Researcher: The binder covers a mostly strand-built surface of the bacterial chemotaxis protein CheW, along with a bit of adjoining helix.

The target sequence is: MSNQLQLQMKDFVQVVSFKLHEEEYAIEITKAKEIILVEGVTRVPQMPDFIEGIINLRGNVIPVIDLRKRFGLPVSALDEQSRIVVTRMESKIIGLIVDSVSQVMKVPKSQIQEPPETIAGLAGEYLLGIGRVEERMILLLDTEKILKSNEEIVLNSCSQPQQKESGNE

The starting minibinder, 86 residues long, is: PLRMYDFARRLAERAGFRFDSVAVSPDGDDLLVIATGDDLRFLLFPDGEGYLLHIEGPAEIEIPVPDLSEETLARVDRAFEELLSQ

The two are predicted to dock like this:
Amino acid sequence: MSNQLQLQMKDFVQVVSFKLHEEEYAIEITKAKEIILVEGVTRVPQMPDFIEGIINLRGNVIPVIDLRKRFGLPVSALDEQSRIVVTRMESKIIGLIVDSVSQVMKVPKSQIQEPPETIAGLAGEYLLGIGRVEERMILLLDTEKILKSNEEIVLNSCSQPQQKESGNE
Amino acid sequence: PLRMYDFARRLAERAGFRFDSVAVSPDGDDLLVIATGDDLRFLLFPDGEGYLLHIEGPAEIEIPVPDLSEETLARVDRAFEELLSQ
Repeated sequence: MSNQLQLQMKDFVQVVSFKLHEEEYAIEITKAKEIILVEGVTRVPQMPDFIEGIINLRGNVIPVIDLRKRFGLPVSALDEQSRIVVTRMESKIIGLIVDSVSQVMKVPKSQIQEPPETIAGLAGEYLLGIGRVEERMILLLDTEKILKSNEEIVLNSCSQPQQKESGNE
Repeated sequence: PLRMYDFARRLAERAGFRFDSVAVSPDGDDLLVIATGDDLRFLLFPDGEGYLLHIEGPAEIEIPVPDLSEETLARVDRAFEELLSQ
């Protein structure tokens, strides 16, 4: 067999699920770059409430978003189960605060429905779809839709301006 | 048998990957391990009765991991070494 492992041809989406308040959400597992404790977040003034601040992850300045605030959900105190899901988007990396990470699971594509206009108090515009697995409803987030274009511009200013150059080479 | 964390850590150490994260259930079970190297990263997670090692690089490659035994680690390690030597 050329290619010792077949490139995958799947009828499912592999996701990592997590909780925000009382609901289960998920992103495609390959969008998860890292999952870390909620530590070292530096607040940045004059940002929308859902932007918790920034973290320095091995020299990279990454904006951190509180998804509970972004989605207008109840916000409880962070605890030992809270995590930052470092998520890669097409053009950038962002951190997402979640209440807890639940599991890795397969969601059959045949079980993914188009989101209604509003579901569980969340505007459907943030979702790729609604997965139903074993009587559970999994809200599949579209990581590219978490931020609006103008919000991306603001967050880019929080990251170190591209480089620069030069500096300490 | 090894925990997912230890299995992944031993693979990552040989390849020079930084061992970046593990997601742990509220009950303390390993749910997902992610390791990142320079041009590659891998994810190890449960899949069916065993596990799946998903490798991202120039191409996406998946290696079934039937169990977390030392024997399986040795087999996966050799396959991983061949991949990295390209």

How do they meet?

Modeller: Binder L32 and F45 lie against a hydrophobic patch around target I29 and V104. Binder S21 hydrogen-bonds to the backbone of target I35, while binder D47, E56 and E62 form salt bridges with target K106, R88 and K10, respectively. All structures and outcomes here are computed predictions, untested by experiment.

Researcher: Each step builds on the best design so far. Would the binder bind better or worse after F42W?

Modeller: Worse, by prediction. Binder F42, in strand 3, has no stable contact with CheW, yet the tryptophan variant cannot be placed reliably. The contacts don't explain why.

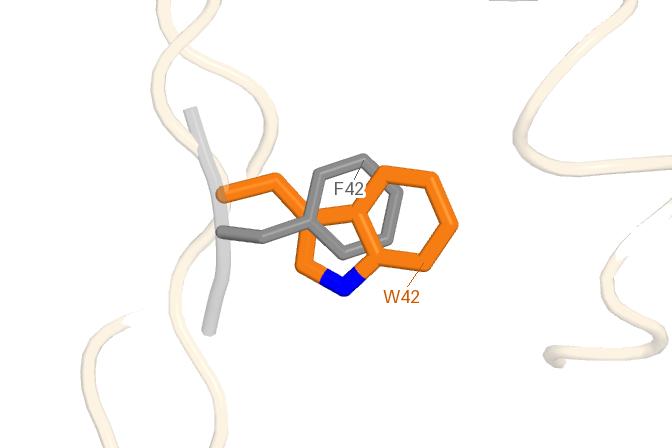
F42W is overlaid on the earlier pose, old side chain gray and new orange, with no target residues, otherwise blue, near enough to draw. Dashes in these pictures mark polar contacts in a single prediction; only those that persist from model to model count as bonds in the text.

Researcher: Would L32V/E62Q be a gain or a loss for binding?

Modeller: A predicted loss, with no dependable pose. Binder L32, in strand 2, reaches target V16, I29 and V104. Valine is shorter, and glutamine lacks the charge that pairs with target K10, so either could be responsible.

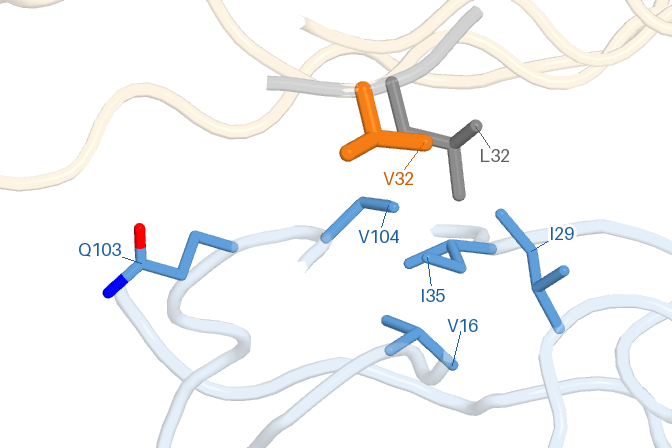
L32V is shown with target V16, I29 and V104.

Researcher: Does L31M/I34F/E62F/I63V improve recognition of the target?

Modeller: No, predicted recognition worsens. Binder L31 lies against target S102 and Q103, and binder I34 against target A32 and K33, where a ring may fit poorly. E62F also removes a salt-bridging charge. The variant's placement is uncertain, and no single culprit emerges.

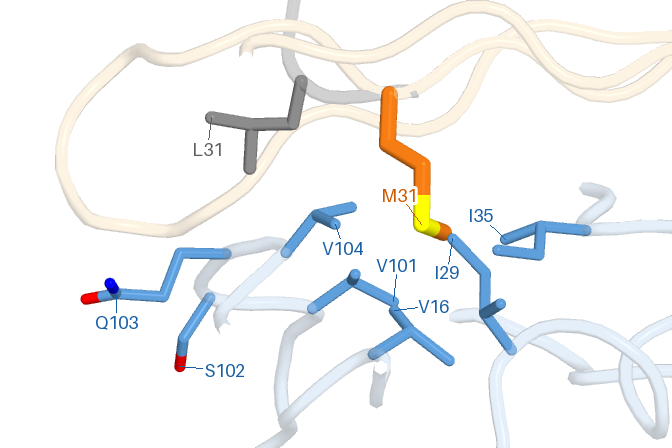
L31M is overlaid on the earlier pose near target V101, S102 and Q103.

Researcher: Can you tell me whether binding gets worse or better with P1Q/F42W/L43Y/A59E?

Modeller: Better, the predictions say, and all four substitutions carry forward. In strand 3, binder Y43 keeps leucine's contact with target I29, adds packing against target T30 and hydrogen-bonds to its backbone. Tyrosine plausibly suits a spot where nonpolar surface adjoins exposed backbone, though it isn't tested alone.

The other three make no steady contact, including W42, which is unfavorable alone. Meanwhile, binder R41 loses its bond to target T30 and nears target K33, and binder S21 and A23 lose packing against target I35 and V101, respectively.

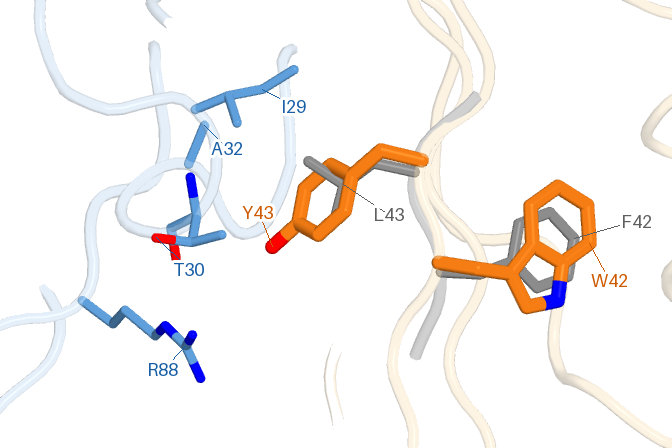
L43Y and F42W are shown with target I29, T30, A32 and R88.

Researcher: Would the binder do better or worse after S25R?

Modeller: Far worse, as modelled. Binder S25 sits in a loop without a lasting target contact, and the variant has no convincing pose. Arginine's bulk or charge may be unwelcome, but the contacts don't settle it.

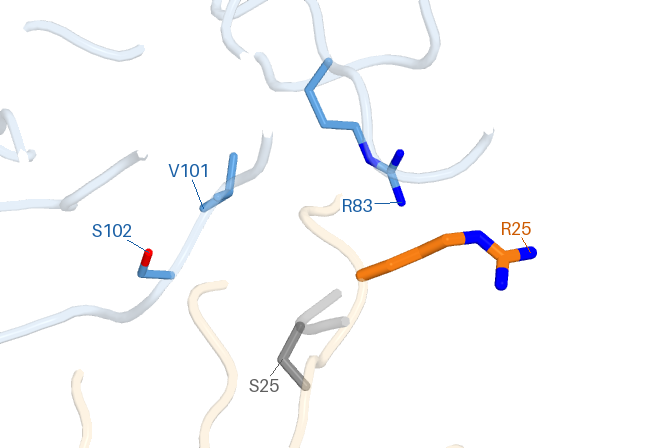
S25R is overlaid on the earlier pose near target R83, V101 and S102.

Researcher: Would Y5S/F7W be a gain or a loss?

Modeller: A large predicted gain, making this the best design so far. Both positions lie in binder helix 1, and neither engages CheW before or after. Elsewhere, binder I34 picks up target E34, and binder R18 gains packing against target R58. The helix may support the binding sheet differently, but that is inference, and neither substitution can take sole credit.

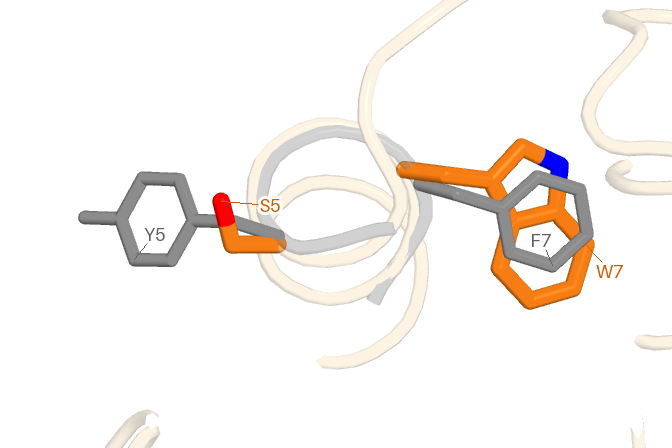
Y5S and F7W are shown with no target residue near enough to draw.

Researcher: Does P26S/I34N/F45S/E62Y confer improved recognition?

Modeller: No, it is expected to worsen. Binder P26 had touched target Q81, while I34 and F45 supplied hydrophobic packing; none of their polar replacements holds a contact. The binder docks differently, with its Y62 bonding backbone to backbone with target I35 and the salt bridge to target K10 gone.

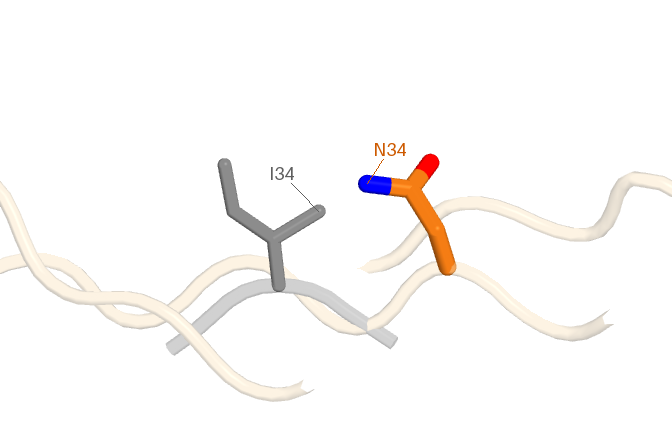
I34N is shown with the old binder overlaid on the new pose and no target residue within drawing range.

Researcher: Does binding get worse or better with R18K/E62S?

Modeller: Much worse, by prediction. Binder R18, in strand 1, rests against target R58 despite their like charges, perhaps because flat arginine head groups can stack. Lysine loses that contact, and serine loses the bridge to target K10. Either could matter.

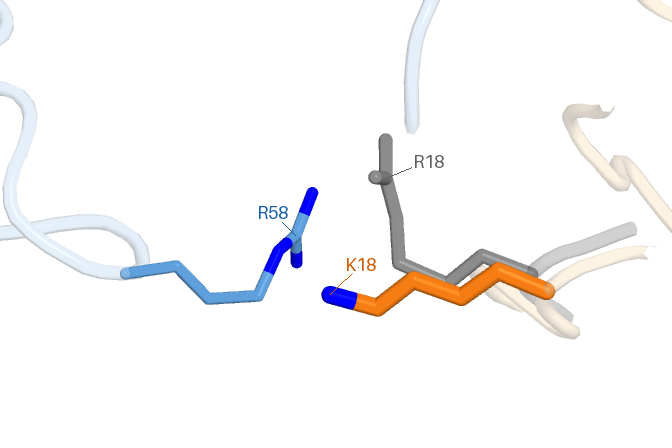
R18K is shown with target R58.

Researcher: Would the binder bind better or worse after P26N/L32V/Y43H/D47E?

Modeller: Far worse, as computed, with no trustworthy pose. Binder Y43 by now bonds to the backbone of target T30 and A32, which histidine may be too short to reach. L32V trims a hydrophobic contact, while the loop substitutions alter the partners of target Q81 and K106.

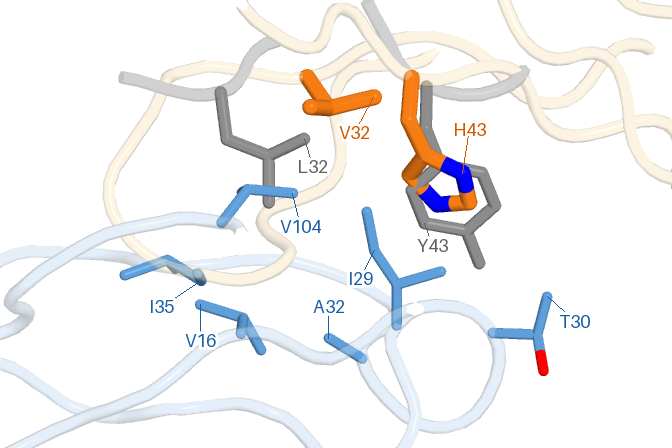
Y43H and L32V are overlaid on the earlier pose near target V16, I29, T30, A32 and V104.

Researcher: Would F45L be a gain or a loss?

Modeller: A large predicted loss. Binder F45, in strand 3, spans target Q14, I29 and V104, and with leucine no clear docking emerges. Hydrophobicity alone seems insufficient; the ring's breadth probably matters.

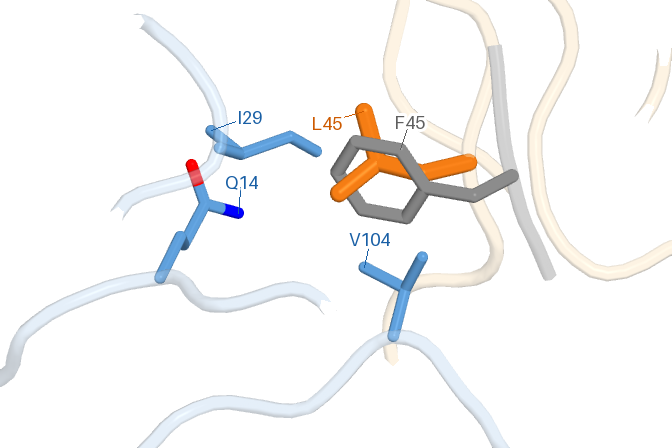
F45L is shown with target Q14, I29 and V104.

Researcher: Does V22L/L31R/E60P/E62P improve recognition?

Modeller: No, modelled recognition worsens sharply, and the pose is unresolved. Arginine puts a charge where binder L31 meets target V101 and S102. The prolines remove backbone hydrogen-bond donors, possibly disrupting binder strand 5, and eliminate the partner of target K10. Binder V22 had only grazed target I35.

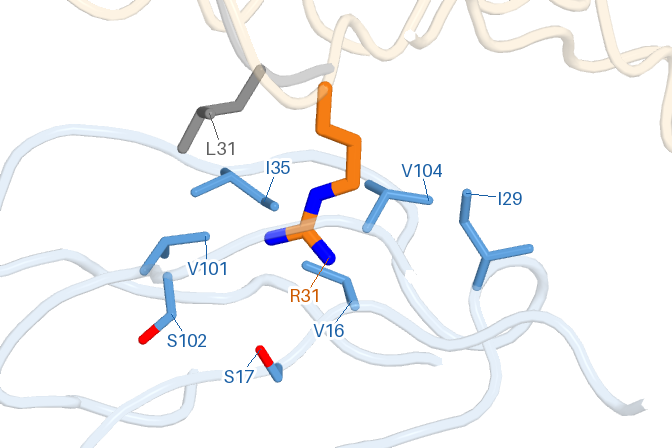
L31R is overlaid on the earlier pose near target V101, S102 and V104.

Researcher: Can you tell me whether binding gets worse or better with R18Y/A23W/L32I/I34A?

Modeller: Much worse, the predictions suggest, with no reliable placement. Tryptophan may crowd target I35, where binder A23 fits, and alanine offers less surface to target A32, K33 and E34. The partners of target R58 and V16 change too, so the cause stays open.

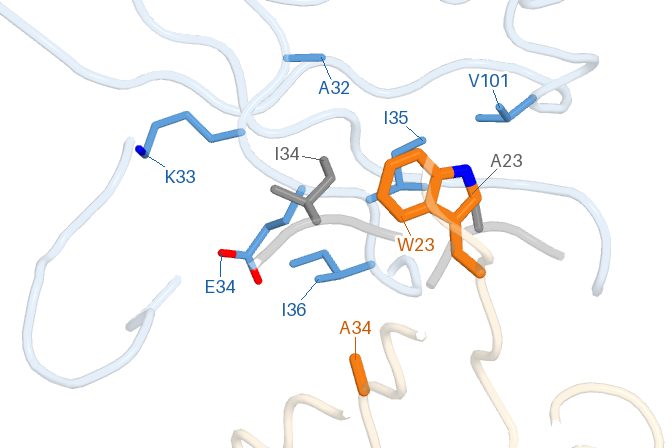
A23W and I34A are shown with target A32, K33, E34 and I35.

Researcher: Would binding be better or worse after L31M/E62I?

Modeller: Far worse, by prediction. Binder M31 only brushes target V101, and I62 trades the salt bridge for packing against target M9. Binder I63 and P64 pick up target M1 and L5, while binder R18 stops packing against target R58. New contacts near the target's N-terminus apparently don't compensate.

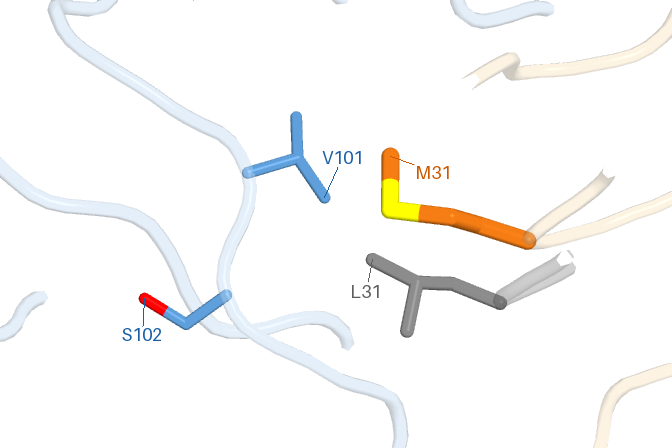
L31M is shown with target V101 and S102.

Researcher: Would R41L/Y43F be a gain or a loss?

Modeller: A heavy loss, as modelled, leaving the pose in doubt. Phenylalanine lacks the hydroxyl that can bond to the target backbone, and leucine removes binder R41's charge near target K33 and R88. This step cannot separate those effects.

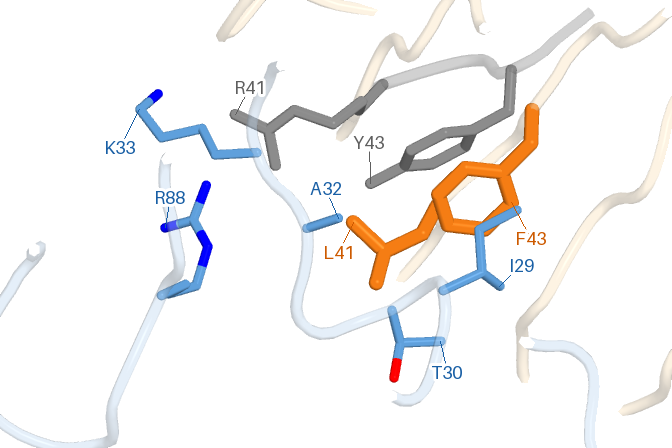
Y43F and R41L are shown with target I29, T30, A32, K33 and R88.

Researcher: Does L32I confer improved recognition?

Modeller: No, predicted recognition falls steeply. Binder I32 still meets target I29 and V104 but misses target V16. The side chains are isomers, so shape seems decisive, with leucine branching farther from the backbone.

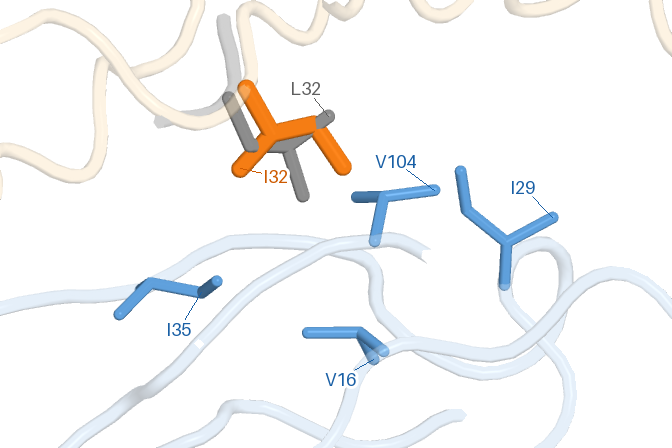
L32I is shown with target V16, I29, I35 and V104.

Researcher: Does binding get worse or better with S21T/R41L?

Modeller: Much worse, as computed. Binder T21 keeps the hydrogen bond to target I35 but loses serine's packing, and binder L41 scarcely reaches target K33. Binder L31 and I34 also lose target V101 and E34, respectively. Removing an apparent charge repulsion is no guarantee of improvement.

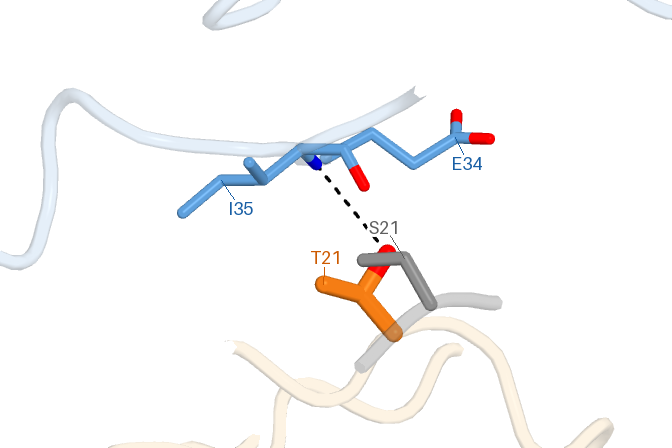
S21T is shown with target E34 and I35.

Researcher: Would the binder bind better or worse after H54F?

Modeller: Better, by prediction, and it carries forward. Binder H54, in strand 4, only skims target K10 and T30, whereas phenylalanine settles against target I29 and T30, probably extending the hydrophobic cover. Binder Y43 gains a bond to the backbone of target I29 and gives up packing on target T30. Binder D47 loses its bridge to target K106.

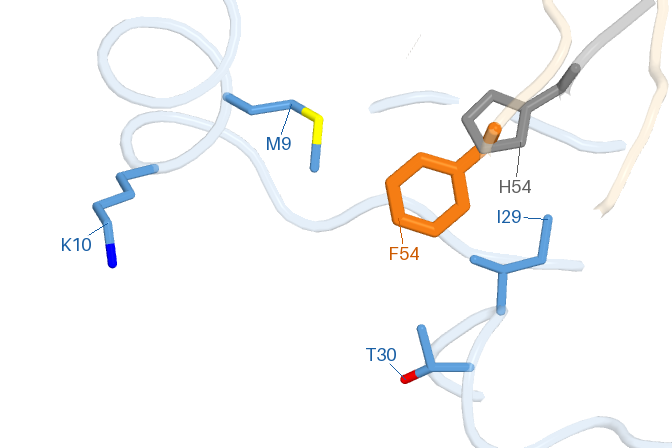
H54F is shown with target M9, K10, I29 and T30.

Researcher: Would V22A/F54R be a gain or a loss?

Modeller: A large predicted loss, with no credible pose. Arginine replaces the ring covering target I29 and T30 with a flexible, charged chain. That seems a poor match, although shrinking binder V22, marginal at the interface, could also unsettle strand 1.

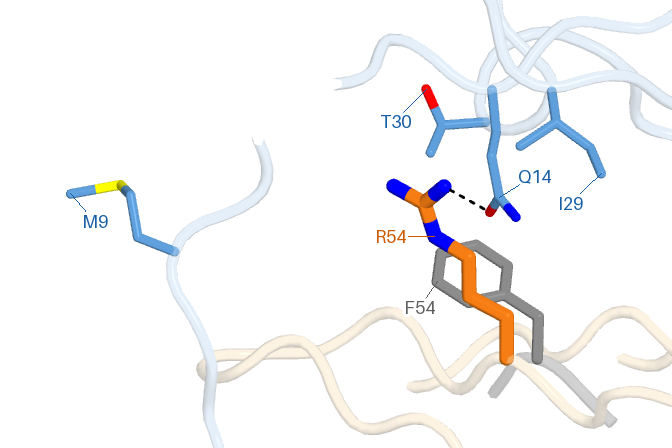
F54R is shown with target M9, Q14, I29 and T30.

Researcher: Which design comes out best overall?

Modeller: The one carrying P1Q/Y5S/F7W/F42W/L43Y/H54F/A59E. It is predicted to bind far better than the start, with a confidently modelled interface.

Its sequence is: QLRMSDWARRLAERAGFRFDSVAVSPDGDDLLVIATGDDLRWYLFPDGEGYLLFIEGPEEIEIPVPDLSEETLARVDRAFEELLSQ

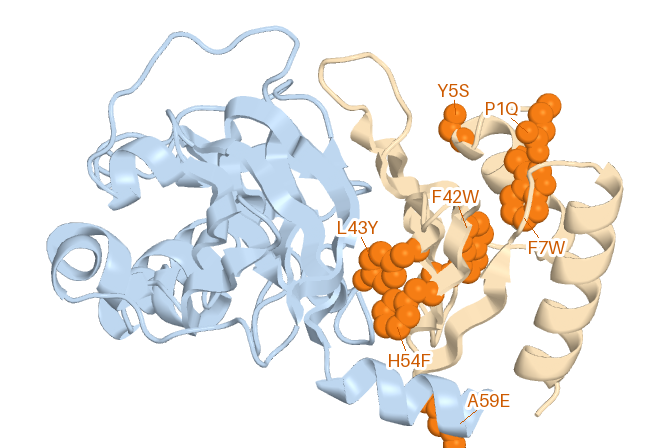
The whole final complex is shown with the target pale blue, the binder pale orange and side chains that differ from the start as orange spheres.

Researcher: What does this target want from a binder?

Modeller: The predictions favor a sheet with closely fitted hydrophobic side chains around target I29. Single substitutions support leucine at binder position 32, reaching target V16 and V104, and phenylalanine at binder positions 45 and 54.

Evidence from combined substitutions is less certain. On the binder, it favors tyrosine at 43 for backbone hydrogen bonds, small S21 and A23 beside target I35, aliphatic L31 and I34, arginines at 18 and 41, and the S5/W7 pair away from the interface. Binder E56 retains its salt bridge to target R88 but is never varied, while the bridge to target K106 appears dispensable.

The predictions argue against shortening or rebranching binder L32, shrinking F45, or introducing charge at its hydrophobic contacts. They also suggest caution with prolines in strands, and with removing an arginine merely because a like charge lies nearby.